Mutating a nanobody against an Hpt domain-containing protein

Target, an Hpt domain-containing protein from Eubacteriales: MTLRECYETVGGSYDRVVERLGSAALVDKYIRRVPGDRSYQMLLDAMAAHREEEAFRAAHTLKGFCLTLGLDDLASSAGELTEALRHGRTPEADGLLRKVTADYERTVRAIAQLPARKESAGHI

Starting nanobody (numbering runs sequentially along each chain): QVQLVESGGGLVQVGGSLRLSCVVSGSTFDTAIVGWYRQAPGKRREMVADIDLDGIADYAGSVKGRFTISRDNAKKTSYLQMNNVKPEDTGVYYCRLVAEGKYWGQGTQVTVSS

Predicted complex (target, then binder):
């Protein structure tokens, strides 16, 4: 799977994100950090603990992170969940969390299919 | 509207230290990637350091071990601590914010003198 194909899977624009971040190498560097980003796990934990303000903040952070990296499907679902949490947990929030989880899992699975980053050849 | 204002530039002696600040207004700081770039006369603007929302920093090889990037989300501010400066560190330093778009500050001059 190429970086461009990965962006097709996540509903984003590869060309737009390369322009925004400055190069394909920078896009490749940052997209591989997505599985390690704390916002998703913080969202899951806060939702399970019924910590509604923390859940809202985590959803809002996840949305923003996804917008920055051009993960547009996950940005959209996280945005919907953010609105469903803004003024307290609404009945729709659990269904929207399932949508976020589906988009997140598809996103991290696509990233996991990227080839290992090329290392510099400079050994003696 | 997003605005970035760099400050803290000036004259610094070789081997000395300087701290740059970038204050962001217009409110996408918490989820943005913040970068510091520099441009010497007649050269392309080059990356010096960047930091993501989780605080993971990366550095150009030429500054690694000497410069430290940080962020304070409460103050919407990024800092670049420049230690053990060298003549080649002379240039205009720019703050860059990447969120749903890309934004640049106007820059602050750093001059390293012997």
């Amino acid at each position: 799977m190429t970086l461009r194909e990965c962006y097709e899977t996540v509903g984003g624009s590869y060309d737009r994100v390369v322009e925004r971040l400055g190069s394909a190498a920078l896009v490749d560097k940052y997209i591989r950090r997505v599985p390690g980003d704390r916002s998703y796990q913080m969202l899951l934990d806060a939702m399970a603990a019924h910590r509604e303000e923390e859940a809202f903040r985590a959803a809002h952070t996840l949305k923003g992170f996804c917008l920055t990296l051009g993960l547009d499907d996950l940005a959209s679902s996280a945005g919907e969940l953010t609105e469903a949490l803004r003024h307290g947990r609404t009945p729709e929030a659990d269904g929207l969390l399932r949508k976020v989880t589906a988009d997140y899992e598809r996103t991290v699975r696509a990233i996991a299919q990227l080839p290992a980053r090329k290392e510099s050849a400079g050994h003696i | 509207q997003v605005q970035l204002v760099e400050s803290g530039g000036g004259l610094v002696q070789v081997g000395g230290s300087l701290r740059l600040s970038c204050v962001v207004s217009g409110s996408t700081f918490d989820t943005a990637i913040v970068g510091w770039y520099r441009q010497a006369p007649g050269k392309r603007r080059e990356m010096v350091a960047d930091i993501d929302l989780d605080g993971i920093a990366d550095y150009a090889g030429s500054v690694k071990g000497r410069f430290t990037i940080s962020r304070d989300n409460a103050k919407k501010t990024s800092y670049l601590q420049m230690n053990n400066v060298k003549p080649e560190d002379t240039g205009v330093y720019y703050c860059r914010l990447v969120a749903e778009g890309k934004y640049w500050g106007q820059g602050t001059q750093v001059t390293v003198s012997s």

All structures and effects below come from comparing computed predictions, not from measurement.

Step 1. After Ile33 to Thr in CDR1 and Gly101 to Thr in CDR3, the binder is predicted to bind far more loosely. Ile33 rests against target Tyr30 and Thr68, while Gly101 only grazes target Arg20. The variant cannot be placed reliably, and either lost hydrophobic surface or lost glycine flexibility could be responsible. The starting design remains the incumbent.

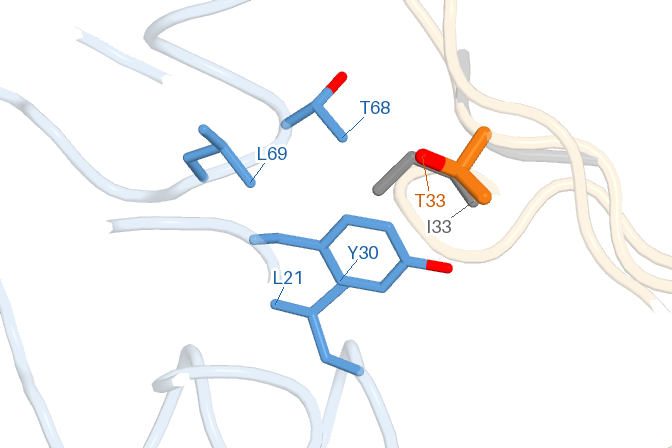
Ile33 to Thr, overlaid on the earlier pose near target Leu21, Tyr30, Thr68 and Leu69, with the old side chain gray, the new one orange and target residues blue. These views use one predicted model apiece and draw its polar contacts as dashes; some don't hold up in repeat predictions, and the text doesn't count them.

Step 2. Following Lys102 to Ser, the target is expected to be bound about as well as by the incumbent, which stays. The lysine's salt bridge and hydrogen bond to target Glu19 disappear, but binder Arg96 gains a hydrogen bond to the backbone of target Arg20, which may compensate.

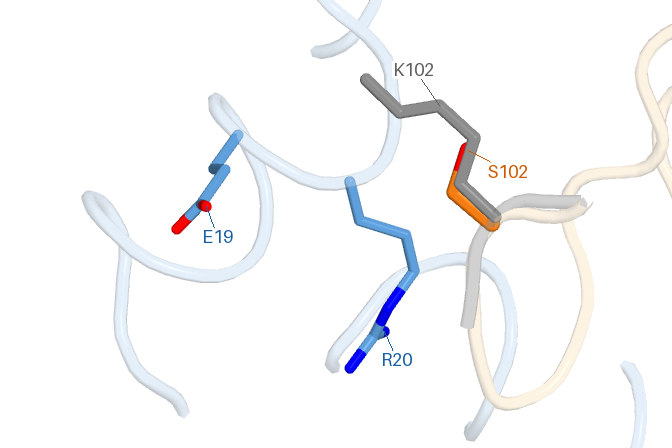
Lys102 to Ser, with target Glu19 and Arg20.

Step 3. Predicted binding after Asp58 to Lys in CDR2 improves, and this variant becomes the incumbent. Asp58 forms salt bridges with target Lys29 and Arg33, whereas the lysine makes no lasting contact. The gain seems to come from a shifted pose, in which binder Leu53 meets target Tyr30 and Thr68, and binder Asp52 switches from target Arg33 to Lys29.

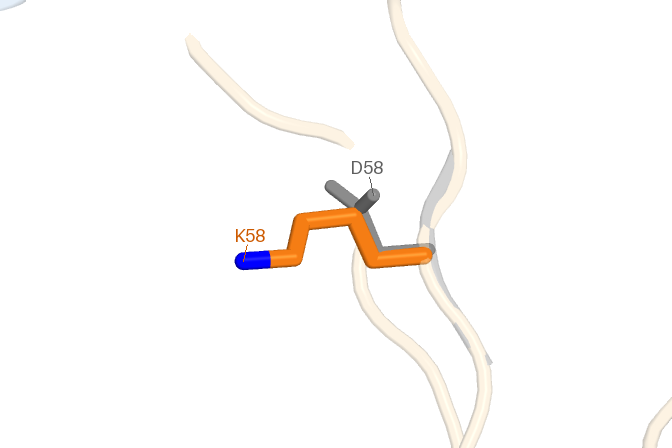
Asp58 to Lys, with the old binder overlaid on the new pose and no target residue near enough to draw.

Step 4. Next to the incumbent, the variant with Thr31 to Gln and Ala99 to Tyr is predicted to bind far worse, and is dropped. Thr31 fits against target Thr61, Gly64 and Phe65, and Ala99 brushes target Arg20, Leu67 and Thr68. No dependable pose emerges, perhaps because one or both sites lack room for a larger side chain.

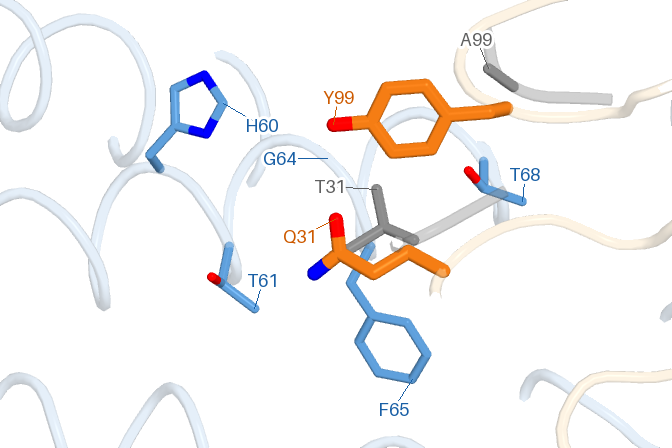
Thr31 to Gln and Ala99 to Tyr, with target His60, Thr61, Gly64, Phe65 and Thr68.

Step 5. Two CDR3 mutations, Ala99 to Asp and Glu100 to Tyr, greatly weaken modelled binding and are discarded. Glu100 touches target Leu67 and makes a backbone hydrogen bond to target Arg20. The pair moves a negative charge and adds a ring, but the resulting pose is too uncertain to show which does the harm.

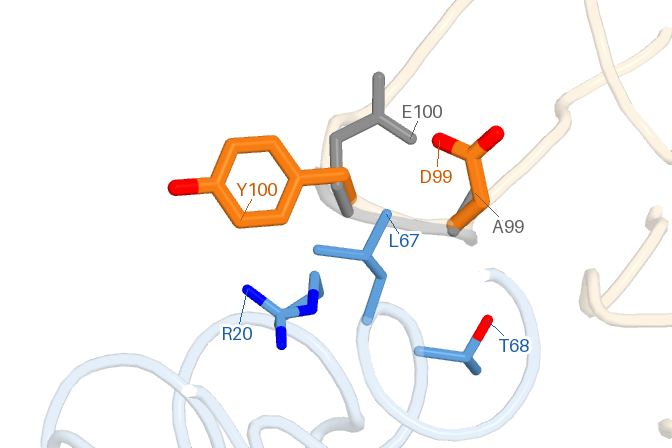
Ala99 to Asp and Glu100 to Tyr, with target Arg20, Leu67 and Thr68.

Step 6. With Asp50 to Tyr and Leu53 to Trp, computed binding comes out stronger than for the incumbent, and both are kept. Leu53 lies against target Tyr30, Thr68 and Leu69; the tryptophan spans target Tyr30, Arg33, Phe65 and Leu69. Position 50 gains only glancing contacts. The broad indole plausibly suits this largely hydrophobic patch, although this step does not separate the two mutations.

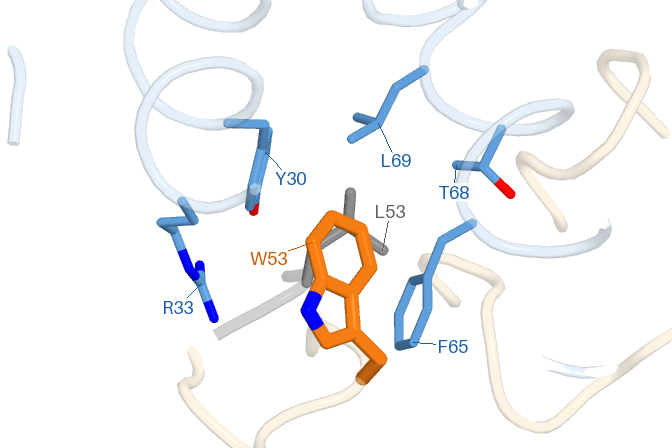
Leu53 to Trp, with target Tyr30, Arg33, Phe65, Thr68 and Leu69.

Step 7. After Asp54 to Arg, the binder is predicted to bind much more loosely, so the incumbent stands. Asp54 forms a salt bridge with target Arg33. Reversing its charge probably turns attraction into repulsion, and no credible complex is found.

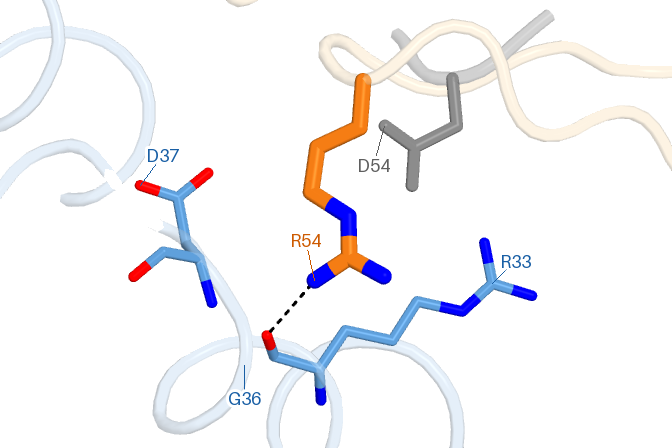
Asp54 to Arg, with target Arg33, Gly36 and Asp37.

Step 8. Following Asp52 to Gly and Asp54 to Ile, the target is expected to be bound far worse than by the incumbent. Both aspartates pair with target Arg33, and Asp52 also leans on target Tyr30. Without them the binder has no clear placement, suggesting that the arginine needs an acidic partner. Both aspartates stay.

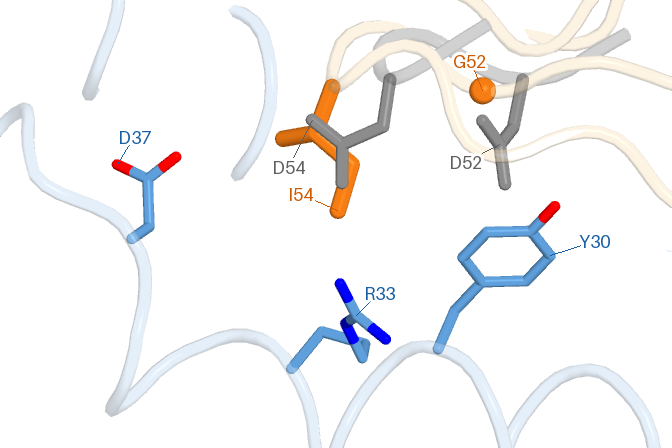
Asp52 to Gly and Asp54 to Ile, with target Tyr30, Arg33 and Asp37.

Step 9. Predicted binding after Ala99 to Ser remains comparable, and the incumbent is unchanged. A light touch on target Arg20 becomes a backbone hydrogen bond, and the binder picks up contacts with the target's C-terminal His123 and Ile124. Binder Trp53 loses its packing against target Arg33, so gains and losses may cancel.

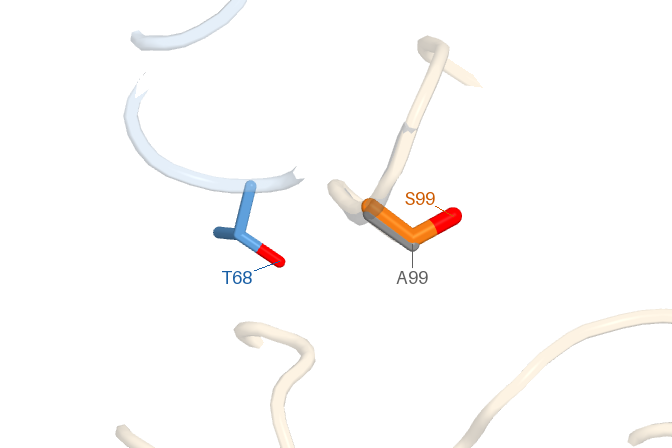
Ala99 to Ser, with target Thr68.

Step 10. Next to the incumbent, the Ala32 to Phe variant is modelled as binding far worse, and is set aside. Ala32 only skims target Thr68. The variant has no trustworthy pose; a phenyl ring here may crowd the target helix or distort CDR1.

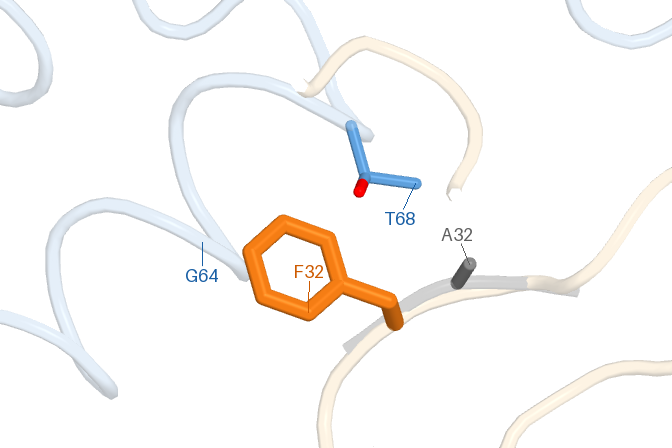
Ala32 to Phe, with target Gly64 and Thr68.

Step 11. A pair across CDR1 and CDR3, Ile33 to Leu and Ala99 to Ser, strengthens predicted binding and gives the new incumbent. Leu33 keeps the contact with target Tyr30 and reaches target Ile124, Ser99 makes its backbone bond to target Arg20, and binder Tyr37 and Met47 engage the target's C-terminal tail. Since the serine alone is neutral in step 9, leucine appears to make the difference here, perhaps through its different branching. The contacts in the two steps are too alike to say much more.

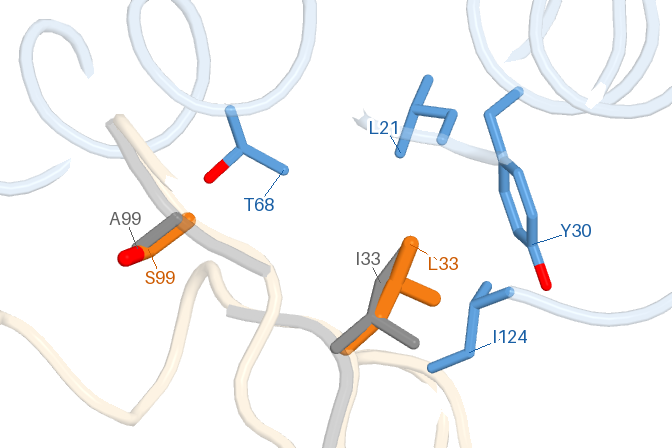
Ile33 to Leu and Ala99 to Ser, with target Leu21, Tyr30, Thr68 and Ile124.

Step 12. With Asp54 to Arg, computed binding comes out far weaker than for the incumbent, which is retained. Asp54 still pairs with target Arg33, and the reversal again leaves no reliable pose, consistent with the repulsion inferred in step 7.

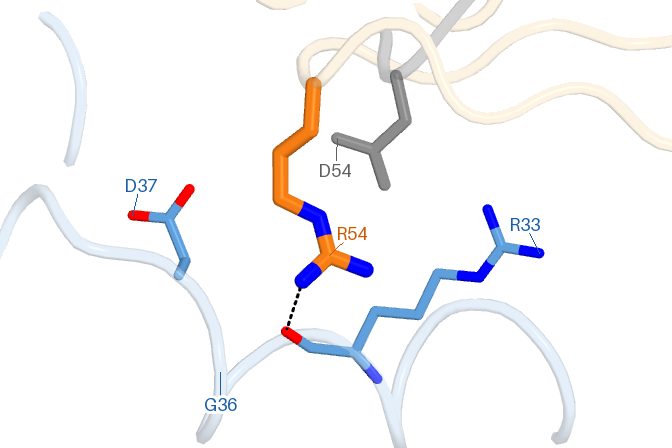
Asp54 to Arg, beside target Arg33, Gly36 and Asp37.

Step 13. After Gly35 to Leu and Tyr50 to His, the binder is predicted to bind more loosely, and neither is kept. Tyr50 holds the target's tail from Gly122 to Ile124. The histidine keeps only Ile124 of these and turns to target Leu26 and Tyr30, while Leu35 hardly reaches the target. Binder Leu33 and Tyr37 also lose their tail contacts, which the new packing apparently fails to repay.

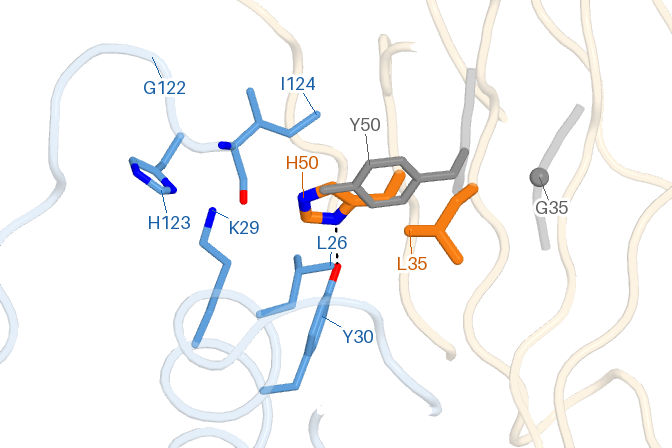
Gly35 to Leu and Tyr50 to His, with target Leu26, Lys29, Tyr30 and Gly122 through Ile124.

Step 14. Following Leu33 to Ile and Lys102 to Ser, the target is expected to be bound about as well as by the incumbent, which stays. Either isomer at 33 touches target Tyr30 and Ile124. As in step 2, the salt bridge to target Glu19 goes and binder Arg96 gains a hydrogen bond. Leucine's advantage therefore seems to depend on context.

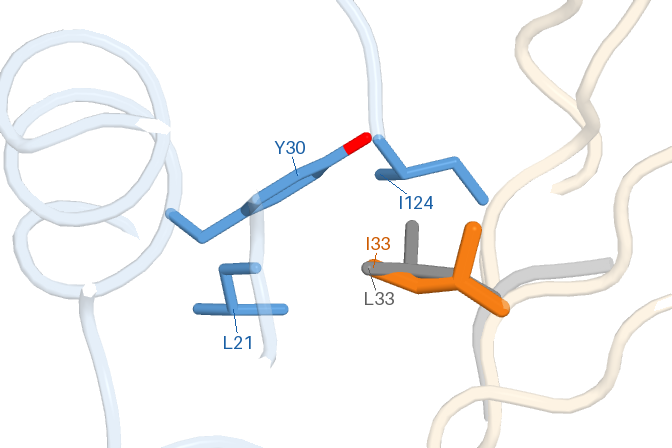
Leu33 to Ile, with target Leu21, Tyr30 and Ile124.

Step 15. Predicted binding after Tyr50 to Asp and Lys58 to Asp improves, and both starting residues return in the new incumbent. Lys58 sits near the like charge of target Lys29, whereas Asp58 bridges target Lys29 and Arg33. Asp50 gives up the tail to pair with target Lys29 and hydrogen bond to target Tyr30, and binder Trp53 gains a hydrogen bond to target Asp37. Matching charges apparently outweighs the lost tail contacts. A mutation favored earlier, as in step 3, is worth retesting once its neighbors change.

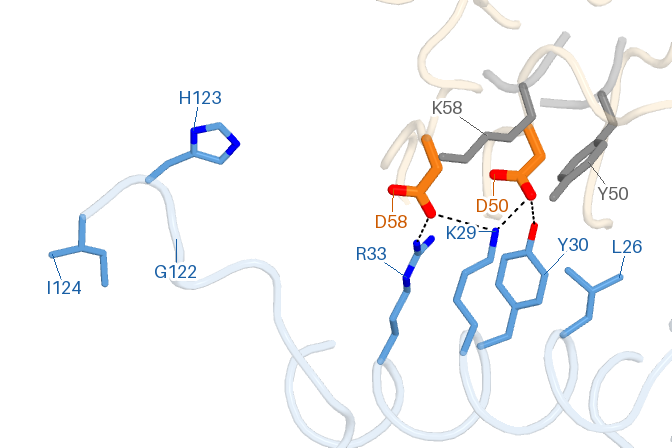
Tyr50 to Asp and Lys58 to Asp, with target Leu26, Lys29, Tyr30, Arg33 and Gly122 through Ile124.

Step 16. Next to the incumbent, the variant with Leu33 to Gln and Gly101 to Gln is predicted to bind far worse, and is rejected. Leu33 nestles among target Leu21, Tyr30 and Thr68; glutamine keeps only Tyr30, though it adds a hydrogen bond there. Position 101 grazes target Arg20 either way. An amide in a hydrophobic site is a plausible cost, but the two mutations are not separated.

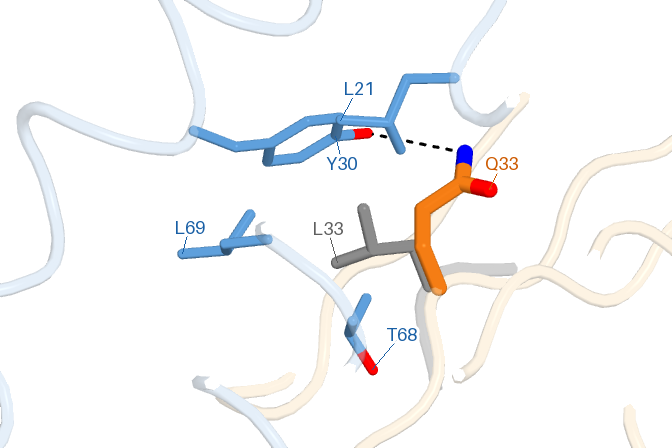
Leu33 to Gln, with target Leu21, Tyr30, Thr68 and Leu69.

Step 17. Mutating two binder acids, Asp52 to Ile and Glu100 to Asp, weakens modelled binding, so the incumbent holds. Isoleucine preserves the packing against target Tyr30 and Arg33, but binder positions 52 and 58 both lose their salt bridges to that arginine. Asp100 also lacks the backbone hydrogen bond to target Arg20. Either loss could explain the decline.

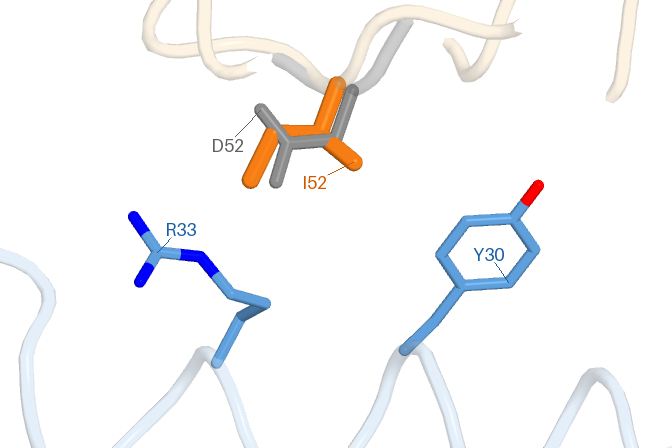
Asp52 to Ile, with target Tyr30 and Arg33.

Step 18. With Gly101 to Tyr, computed binding comes out about equal to the incumbent's, and the glycine stays. Both residues only brush target Arg20. Tolerance of a large ring here suggests that the losses in steps 1 and 16 owe more to the polar residues at position 33.

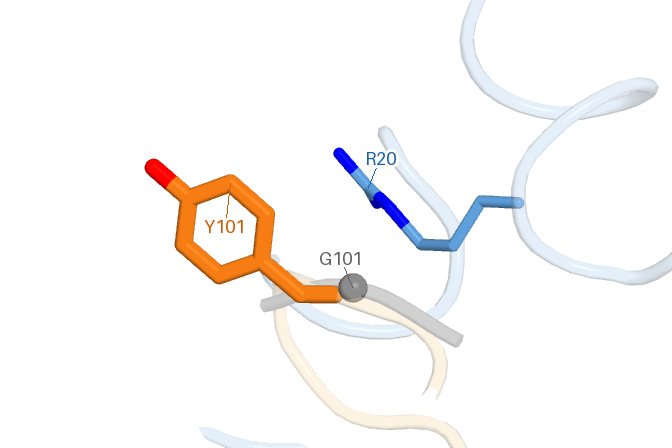
Gly101 to Tyr, with target Arg20.

Step 19. After Thr31 to Trp, the binder is expected to bind more loosely, and the threonine is retained. The indole still covers target Gly64 and Phe65 and reaches target His60. However, it loses target Thr61 and the backbone hydrogen bond to target Thr68, perhaps because its bulk lifts the loop.

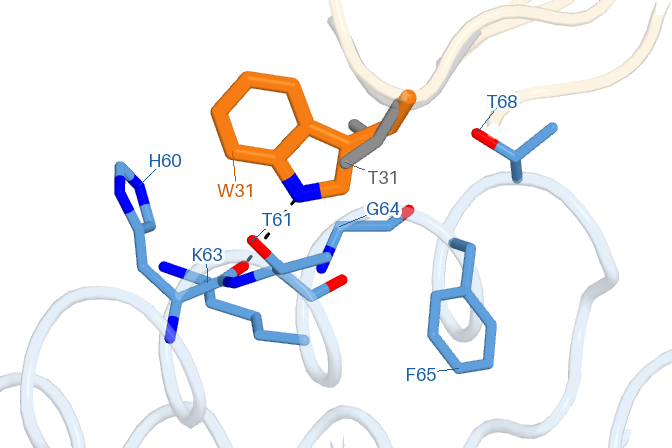
Thr31 to Trp, with target His60, Thr61, Lys63, Gly64, Phe65 and Thr68.

The best design overall is the incumbent from step 15: QVQLVESGGGLVQVGGSLRLSCVVSGSTFDTALVGWYRQAPGKRREMVADIDWDGIADYAGSVKGRFTISRDNAKKTSYLQMNNVKPEDTGVYYCRLVSEGKYWGQGTQVTVSS

It differs from the start by Ile33 to Leu, Leu53 to Trp and Ala99 to Ser. It is predicted to bind far better, with a confidently modelled interface.

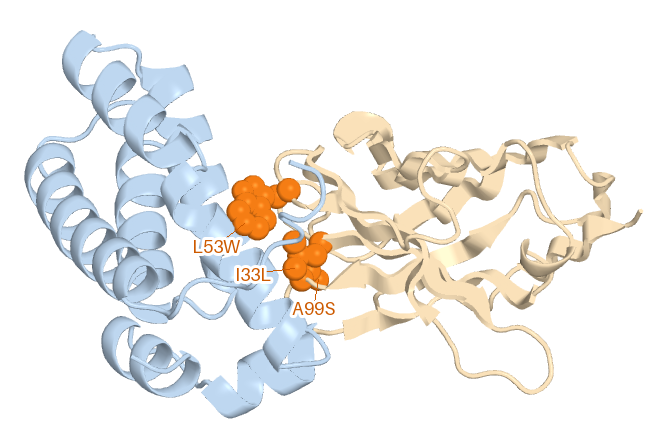
The final complex, with the target pale blue, the binder pale orange and side chains that differ from the start as orange spheres.

Against this target, the predictions favor hydrophobic packing bordered by acidic residues. Binder position 33 suits an aliphatic side chain against target Leu21, Tyr30 and Thr68, and position 53 suits tryptophan over target Phe65 and Leu69. Binder aspartates at 50, 52 and 58 complement target Lys29 and Arg33. Aspartate is also preferred over the arginine tried at 54, although it ends up near the like charge of target Asp37. Binder Thr31 fits closely against the target helix around Gly64. In CDR3, Val98 packs against target Arg20 and Leu21, while binder Arg96, Glu100 and Lys102 hold target Glu19 through Leu21 by hydrogen bonds involving the backbone. Tyrosine at binder 101 and serine at 102 are tolerated.

The predictions disfavor bulky rings at binder 31 and 32 and arginine at 54. On the less direct evidence of paired mutations, they also argue against polar residues at 33, large or charged residues at 99, and stripping away the acids that face target Arg33.